User: The target is a VOC family protein from Pseudomonadota.

Target sequence: MRSQDGQAPRWMYYIGVEDIDAAMEKIKAGGGQVLNGPHQIPGGEYSLHARDPQGAAFGLVGPRIAQR

Starting antibody Fv: VH: EVQLVQSGAEVKKPGASVKVSCKASGYTFTKSGMYWVRQAPGQGLEWIGEIFPYSGNTNFNEKFKSRATLTVDTSTSTAYLELSSLRSEDTAVYYCARNNGDNYWGQGTLVTVSS VL: DIQMTQSPSSLSASVGDRVTITCKASQNISYALAWFQQKPGKAPKGLIYSADYLESGVPSRFSGSGSGTDFTLTISSLQPEDFATYYCQQNDIYTATFGQGTKVEIK

Advisor: All structures and binding effects here are computational predictions, with no experimental measurements behind them.

User: What does H:K31Y + H:F52Y do? H:Lys31 grazes the target's Gly30 to Gly32 and Pro53, while H:Phe52 rests against Arg51, Gln54 and Gly55. (H: and L: mark the sequentially numbered heavy and light chains; unprefixed residues are the target's.)

Advisor: It scores below the template, meaning the best design so far. No reliable binding pose emerges, so the cause is unclear.

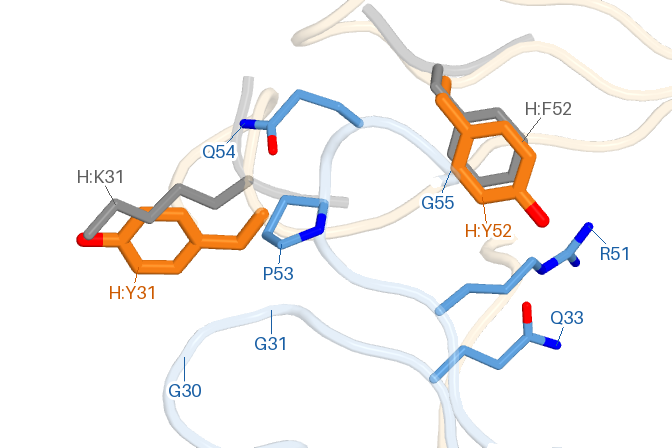
H:K31Y + H:F52Y overlaid on the template's pose near Gly31, Arg51 and Gln54, with old side chains gray, new ones orange and target residues blue. These views use one predicted model apiece and draw its polar contacts as dashes; a bond that most other predictions lack is treated as absent in the text.

User: And H:N57R + L:Y31G? H:Asn57 hydrogen-bonds to Gln54's backbone; L:Tyr31 lies against His39 and bonds to Asn36 through its own backbone.

Advisor: The predicted effect is positive, making this the template. H:Arg57 contacts Gly55 and bonds to its backbone. L:Gly31 keeps the Asn36 bond, which needs no side chain, and L:Ala32 now meets Asn36. Arginine's reach or the ring's removal could be responsible.

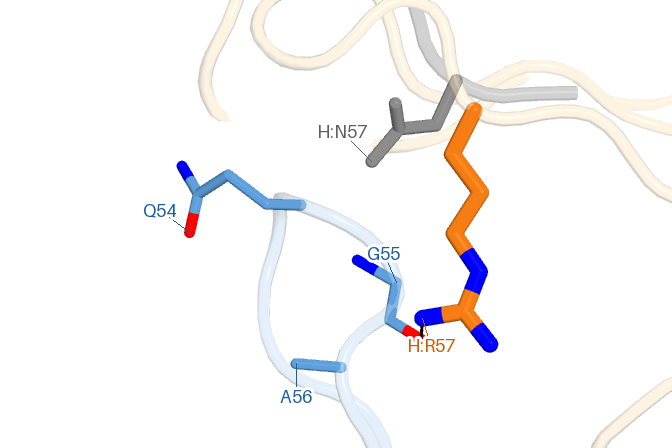
H:N57R beside Gln54, Gly55 and Ala56.

User: What about H:N99L, where the asparagine makes a backbone hydrogen bond with Gln33?

Advisor: It scores level with the template, which stays. Leucine only brushes Gln33, suggesting that bond contributes little.

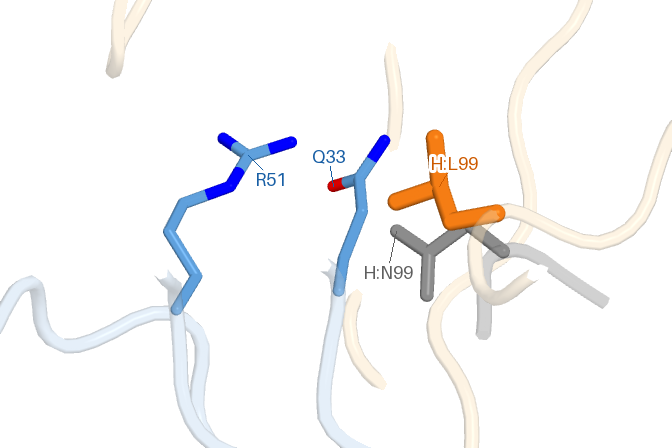
H:N99L near Gln33 and Arg51.

User: L:Ala32 sits against Asn36. How does L:A32T fare?

Advisor: It is computed to be strongly unfavorable, with no dependable pose. Threonine branches right beside the backbone, which may fit poorly here.

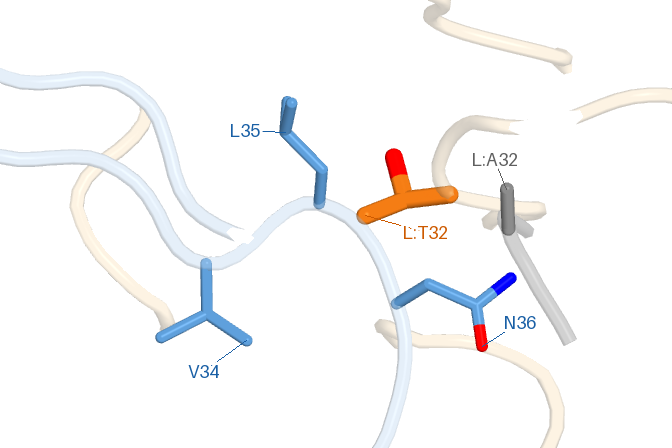
L:A32T near Val34, Leu35 and Asn36.

User: And L:Y53F? The tyrosine touches Met24, Gly37 and Pro38, and hydrogen-bonds to Arg64 and Pro38's backbone.

Advisor: This variant scores below the template. Phenylalanine keeps the packing but loses both bonds, so the missing hydroxyl probably explains the drop.

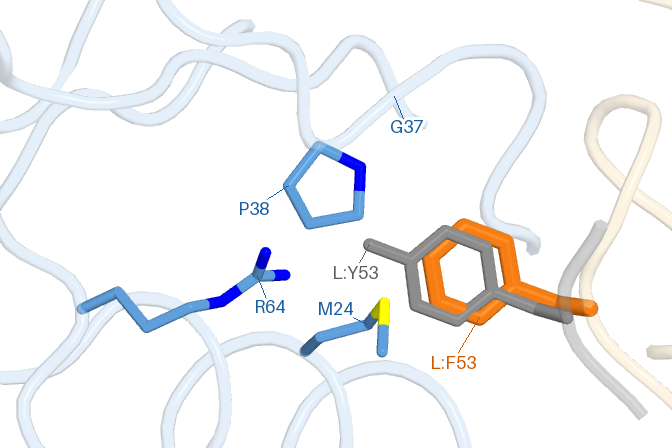
L:Y53F among Met24, Gly37, Pro38 and Arg64.

User: What of H:F52V + L:G31S? H:Phe52 covers Arg51, Gln54 and Gly55, and L:Gly31 has its backbone bond to Asn36.

Advisor: The predicted effect is strongly negative, and the pose is uncertain. Valine may be too small to replace the ring, though serine could also contribute.

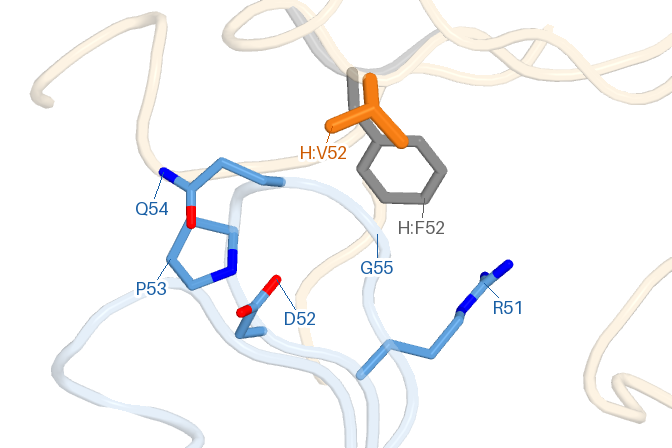
H:F52V overlaid on the template's pose beside Arg51, Gln54 and Gly55.

User: At those same contacts, how does H:F52Y + L:G31Y do?

Advisor: It is computed to be unfavorable, again without a trustworthy pose. The added hydroxyl at H:52 may be unwelcome, but restoring L:Tyr31 also undoes part of an earlier gain.

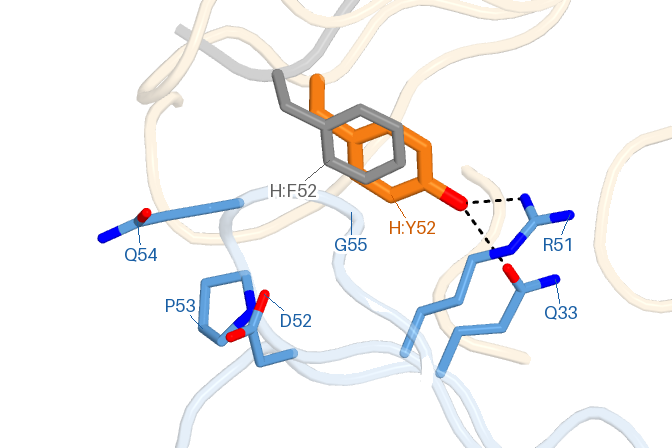
H:F52Y near Arg51, Gln54 and Gly55.

User: And H:K31I + H:Y54K? H:Lys31 skims Gly30, Gly31 and Pro53; H:Tyr54 leans on Gln54.

Advisor: The pair scores above the template and replaces it. H:Ile31 settles against Gly31, and H:Lys54 spans Pro53 and Gln54. L:Asn91 gains contact with Leu35, while L:Ala32 loses its packing on Asn36. Isoleucine may suit the exposed glycine backbone, and lysine's flexible carbon chain the proline, but their contributions are inseparable.

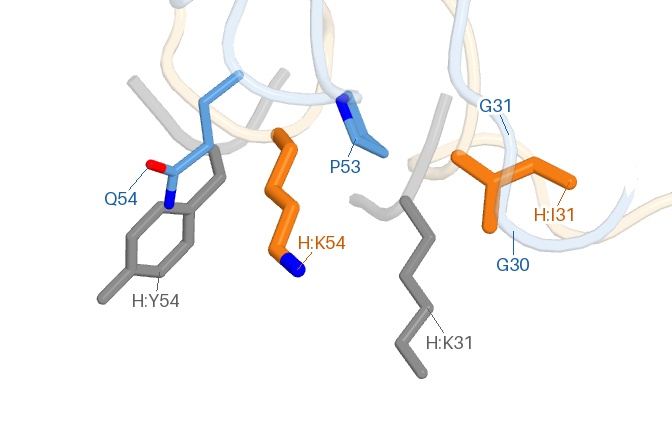
H:K31I + H:Y54K beside Gly30, Gly31, Pro53 and Gln54.

User: H:Thr30 hardly reaches Pro53, and H:Lys54 lies along Pro53 and Gln54. What does H:T30W + H:K54F do?

Advisor: It scores far below the template and yields no convincing pose. Two added rings might crowd the loop around Pro53.

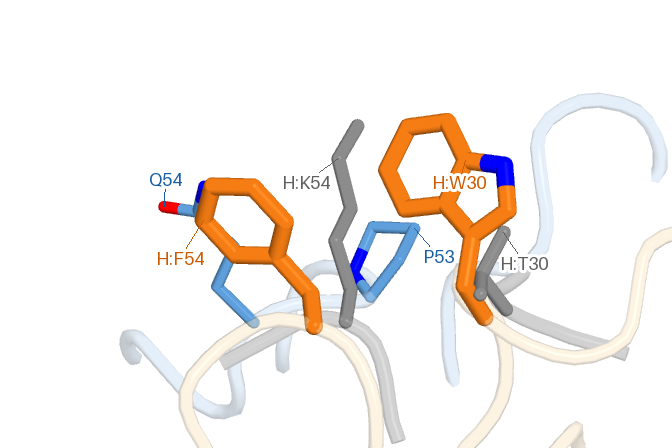
H:T30W + H:K54F overlaid on the template's pose near Pro53 and Gln54.

User: How about H:F52E + H:K54H, changing the ring over Arg51, Gln54 and Gly55 and the lysine on Pro53 and Gln54?

Advisor: This is computed to be highly unfavorable, with the pose unresolved. Glutamate could in principle pair with Arg51, but H:Glu50 already does, and losing the ring's broad surface may be costly. Histidine's share is unknown.

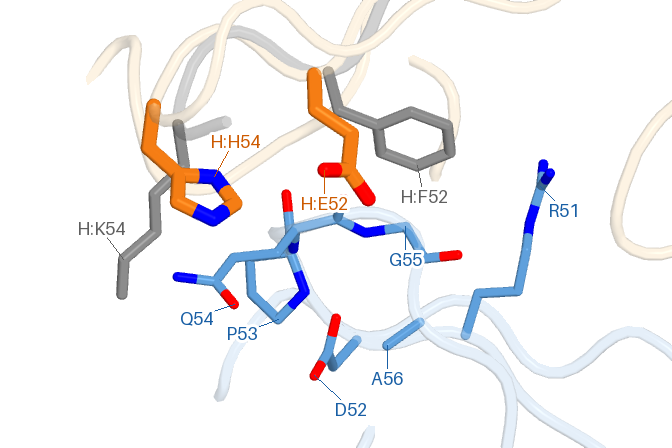
H:F52E + H:K54H overlaid on the template's pose along Arg51 to Ala56.

User: And L:Y49W + L:Y53F? L:Tyr49 touches and hydrogen-bonds to Lys28; L:Tyr53 lies on Gly37 and Pro38, bonding to Pro38's backbone and Arg64.

Advisor: The predicted effect is strongly negative. L:Trp49 trades Lys28 for contact with Val34, and L:Phe53 keeps only its packing. The drop is larger than for L:Y53F alone on an earlier template, suggesting the Lys28 bond matters too.

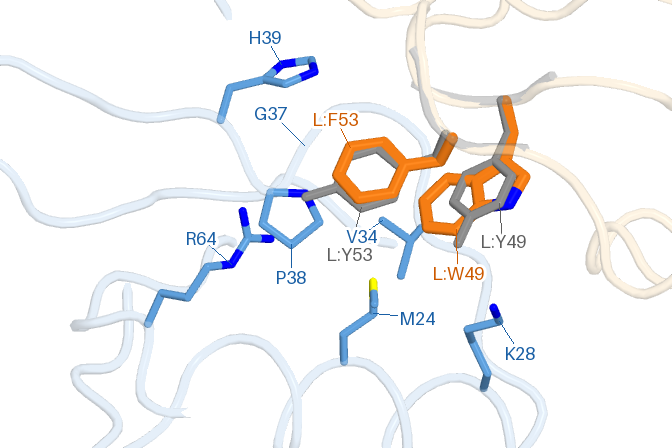
L:Y49W + L:Y53F near Lys28, Val34, Pro38 and Arg64.

User: L:Ala32 now has only slight contact with Leu35 and Asn36. What about L:A32Y?

Advisor: It is computed to be favorable and becomes the template. Tyrosine fits against Leu35, Asn36 and His49, and hydrogen-bonds to His49; L:Tyr49 also gains Val34. This apparently outweighs losing the L:Gly31 bond to Asn36 and the packing of L:Asn91 on Leu35 and L:Tyr94 on Arg10. Threonine's problem was therefore probably shape or reach rather than bulk.

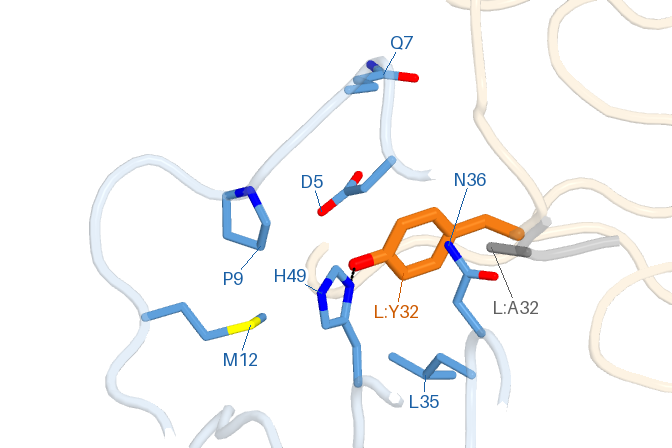
L:A32Y beside Leu35, Asn36 and His49.

User: And H:S55G + L:D52E? H:Ser55 touches Gln54 and bonds to its backbone, while L:Asp52 hydrogen-bonds to His39.

Advisor: The predicted effect is neutral, so the template stays. Neither new residue holds a lasting contact, and L:Ser50 loses its His39 bond. However, H:Arg57 switches its bond from Gly55's backbone to Gln54's, and L:Gly31 regains Asn36, which may compensate.

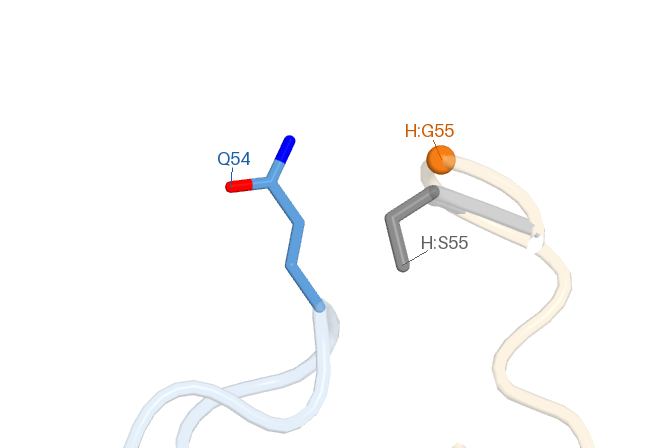
H:S55G beside Gln54.

User: What does H:N100K + L:Y53D do? H:Asn100 grazes Gly32 and Gln33; L:Tyr53 has its Gly37, Pro38 and Arg64 contacts.

Advisor: It scores far below the template, with no reliable pose. Aspartate might attract Arg64 but lacks tyrosine's reach and ring; the lysine may also be at fault.

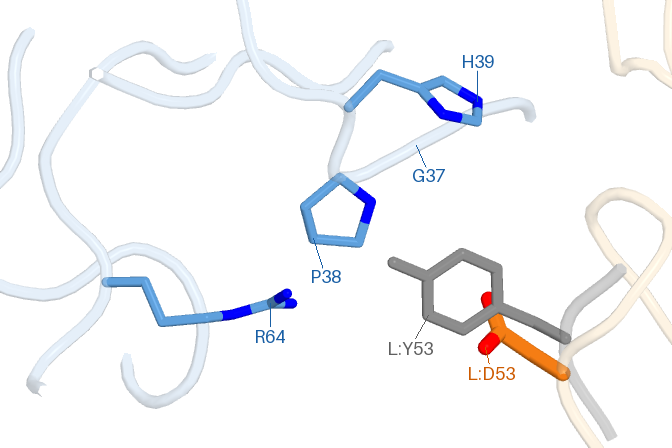
L:Y53D near Gly37, Pro38 and Arg64.

User: And H:F52R + H:S55G, replacing the ring over Arg51, Gln54 and Gly55 and the serine bonded to Gln54?

Advisor: The pair is computed to be strongly unfavorable, and no clear pose forms. H:S55G was tolerated in another pairing, so suspicion falls on arginine, which removes the ring and brings positive charge toward Arg51.

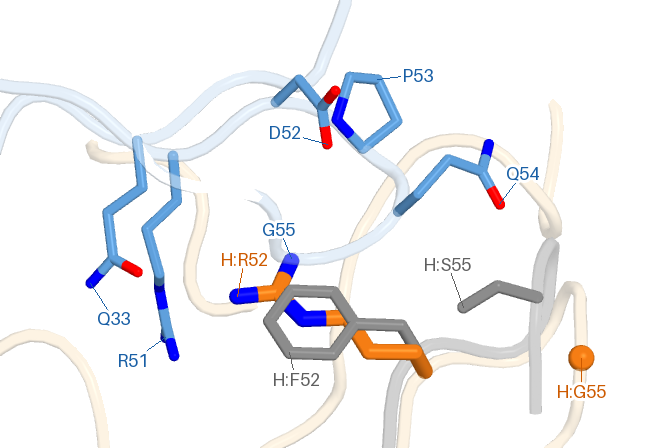
H:F52R + H:S55G near Arg51, Gln54 and Gly55.

User: How does H:N99R + L:G31N fare? H:Asn99 touches Gln33 and makes a backbone bond with it; L:Gly31 brushes Leu35, Asn36 and His39.

Advisor: The predicted effect is negative. H:Arg99 scarcely reaches Gln33, yet L:Asn31 touches and bonds to His39, H:Asn100 gains Gly31, and L:Ile93 gains Leu35. The contacts don't explain the decline.

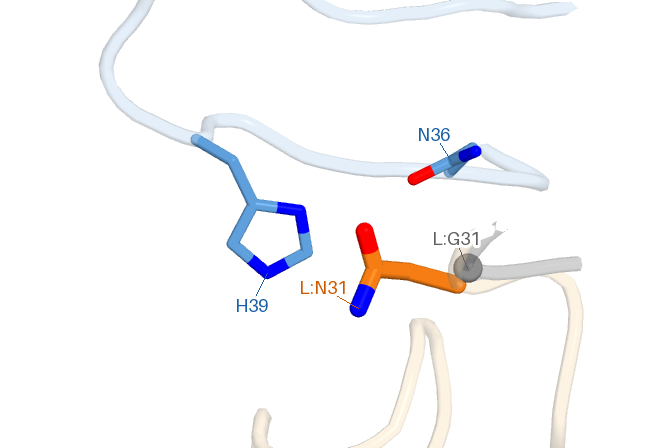
L:G31N beside Asn36 and His39.

User: And H:N100S + L:N91R? H:Asn100 only skims Gly32 and Gln33, as L:Asn91 does Leu35.

Advisor: This scores above the template and takes its place. H:Ser100 nestles against Gln33, and L:Arg91 lies on Leu35. Closer packing at either site may outweigh the new arginine's proximity to the like-charged Arg51.

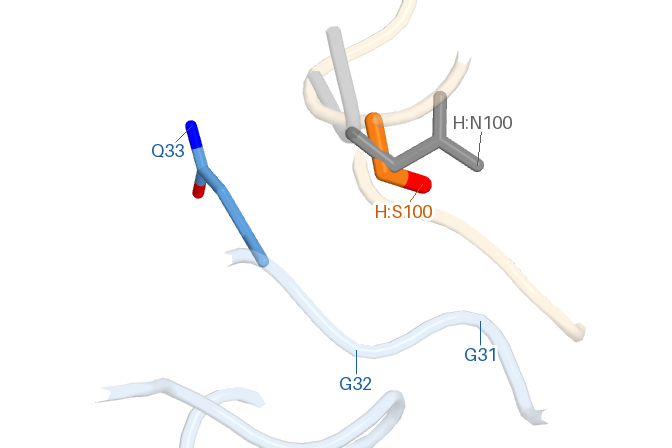
H:N100S near Gly31, Gly32 and Gln33.

User: What about L:Y94D, where the tyrosine lightly touches Ala8 and Pro9?

Advisor: It scores about the same, and the template stays. Aspartate merely grazes Arg51 without forming a salt bridge, so this position seems peripheral.

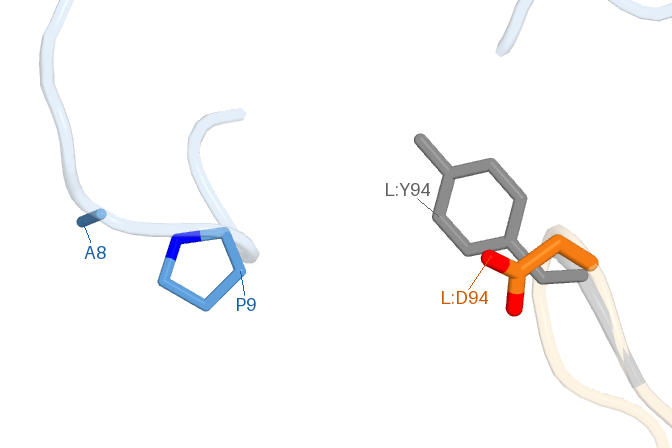
L:Y94D near Ala8 and Pro9.

User: Which design is best overall, and what does this target want?

Advisor: The best carries H:K31I + H:Y54K + H:N57R + H:N100S + L:Y31G + L:A32Y + L:N91R. It scores far above the start, and its interface is predicted with moderate confidence.

Final sequences: VH: EVQLVQSGAEVKKPGASVKVSCKASGYTFTISGMYWVRQAPGQGLEWIGEIFPKSGRTNFNEKFKSRATLTVDTSTSTAYLELSSLRSEDTAVYYCARNSGDNYWGQGTLVTVSS VL: DIQMTQSPSSLSASVGDRVTITCKASQNISGYLAWFQQKPGKAPKGLIYSADYLESGVPSRFSGSGSGTDFTLTISSLQPEDFATYYCQQRDIYTATFGQGTKVEIK

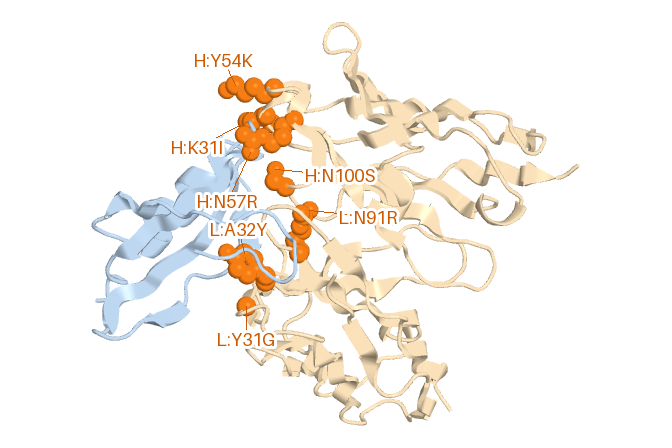
The final complex, with the target pale blue, the binder pale orange and side chains changed from the start as orange spheres.

The predictions favor light-chain tyrosines that both pack and hydrogen-bond: L:Tyr32 reaching His49 past Leu35 and Asn36, L:Tyr53 at Pro38 and Arg64, and probably L:Tyr49 at Lys28. L:Ile93 adds nonpolar contact with Leu35 and Ala57.

On the heavy chain, they favor keeping H:Phe52 over Arg51, Gln54 and Gly55, beside the untested salt bridge from H:Glu50 to Arg51. Every variant replacing that phenylalanine scores lower, though each carries a second edit.

Also favored, but only as pairs, are nonpolar H:Ile31 with flexible H:Lys54, long H:Arg57 with minimal L:Gly31, and small H:Ser100 with L:Arg91 on Leu35. H:Asn99 and L:Tyr94 each tolerate at least one quite different side chain.

The predictions argue against removing the L:Tyr53 hydroxyl, placing threonine at L:32, introducing charge at H:52, or adding rings at H:30 and H:54 together.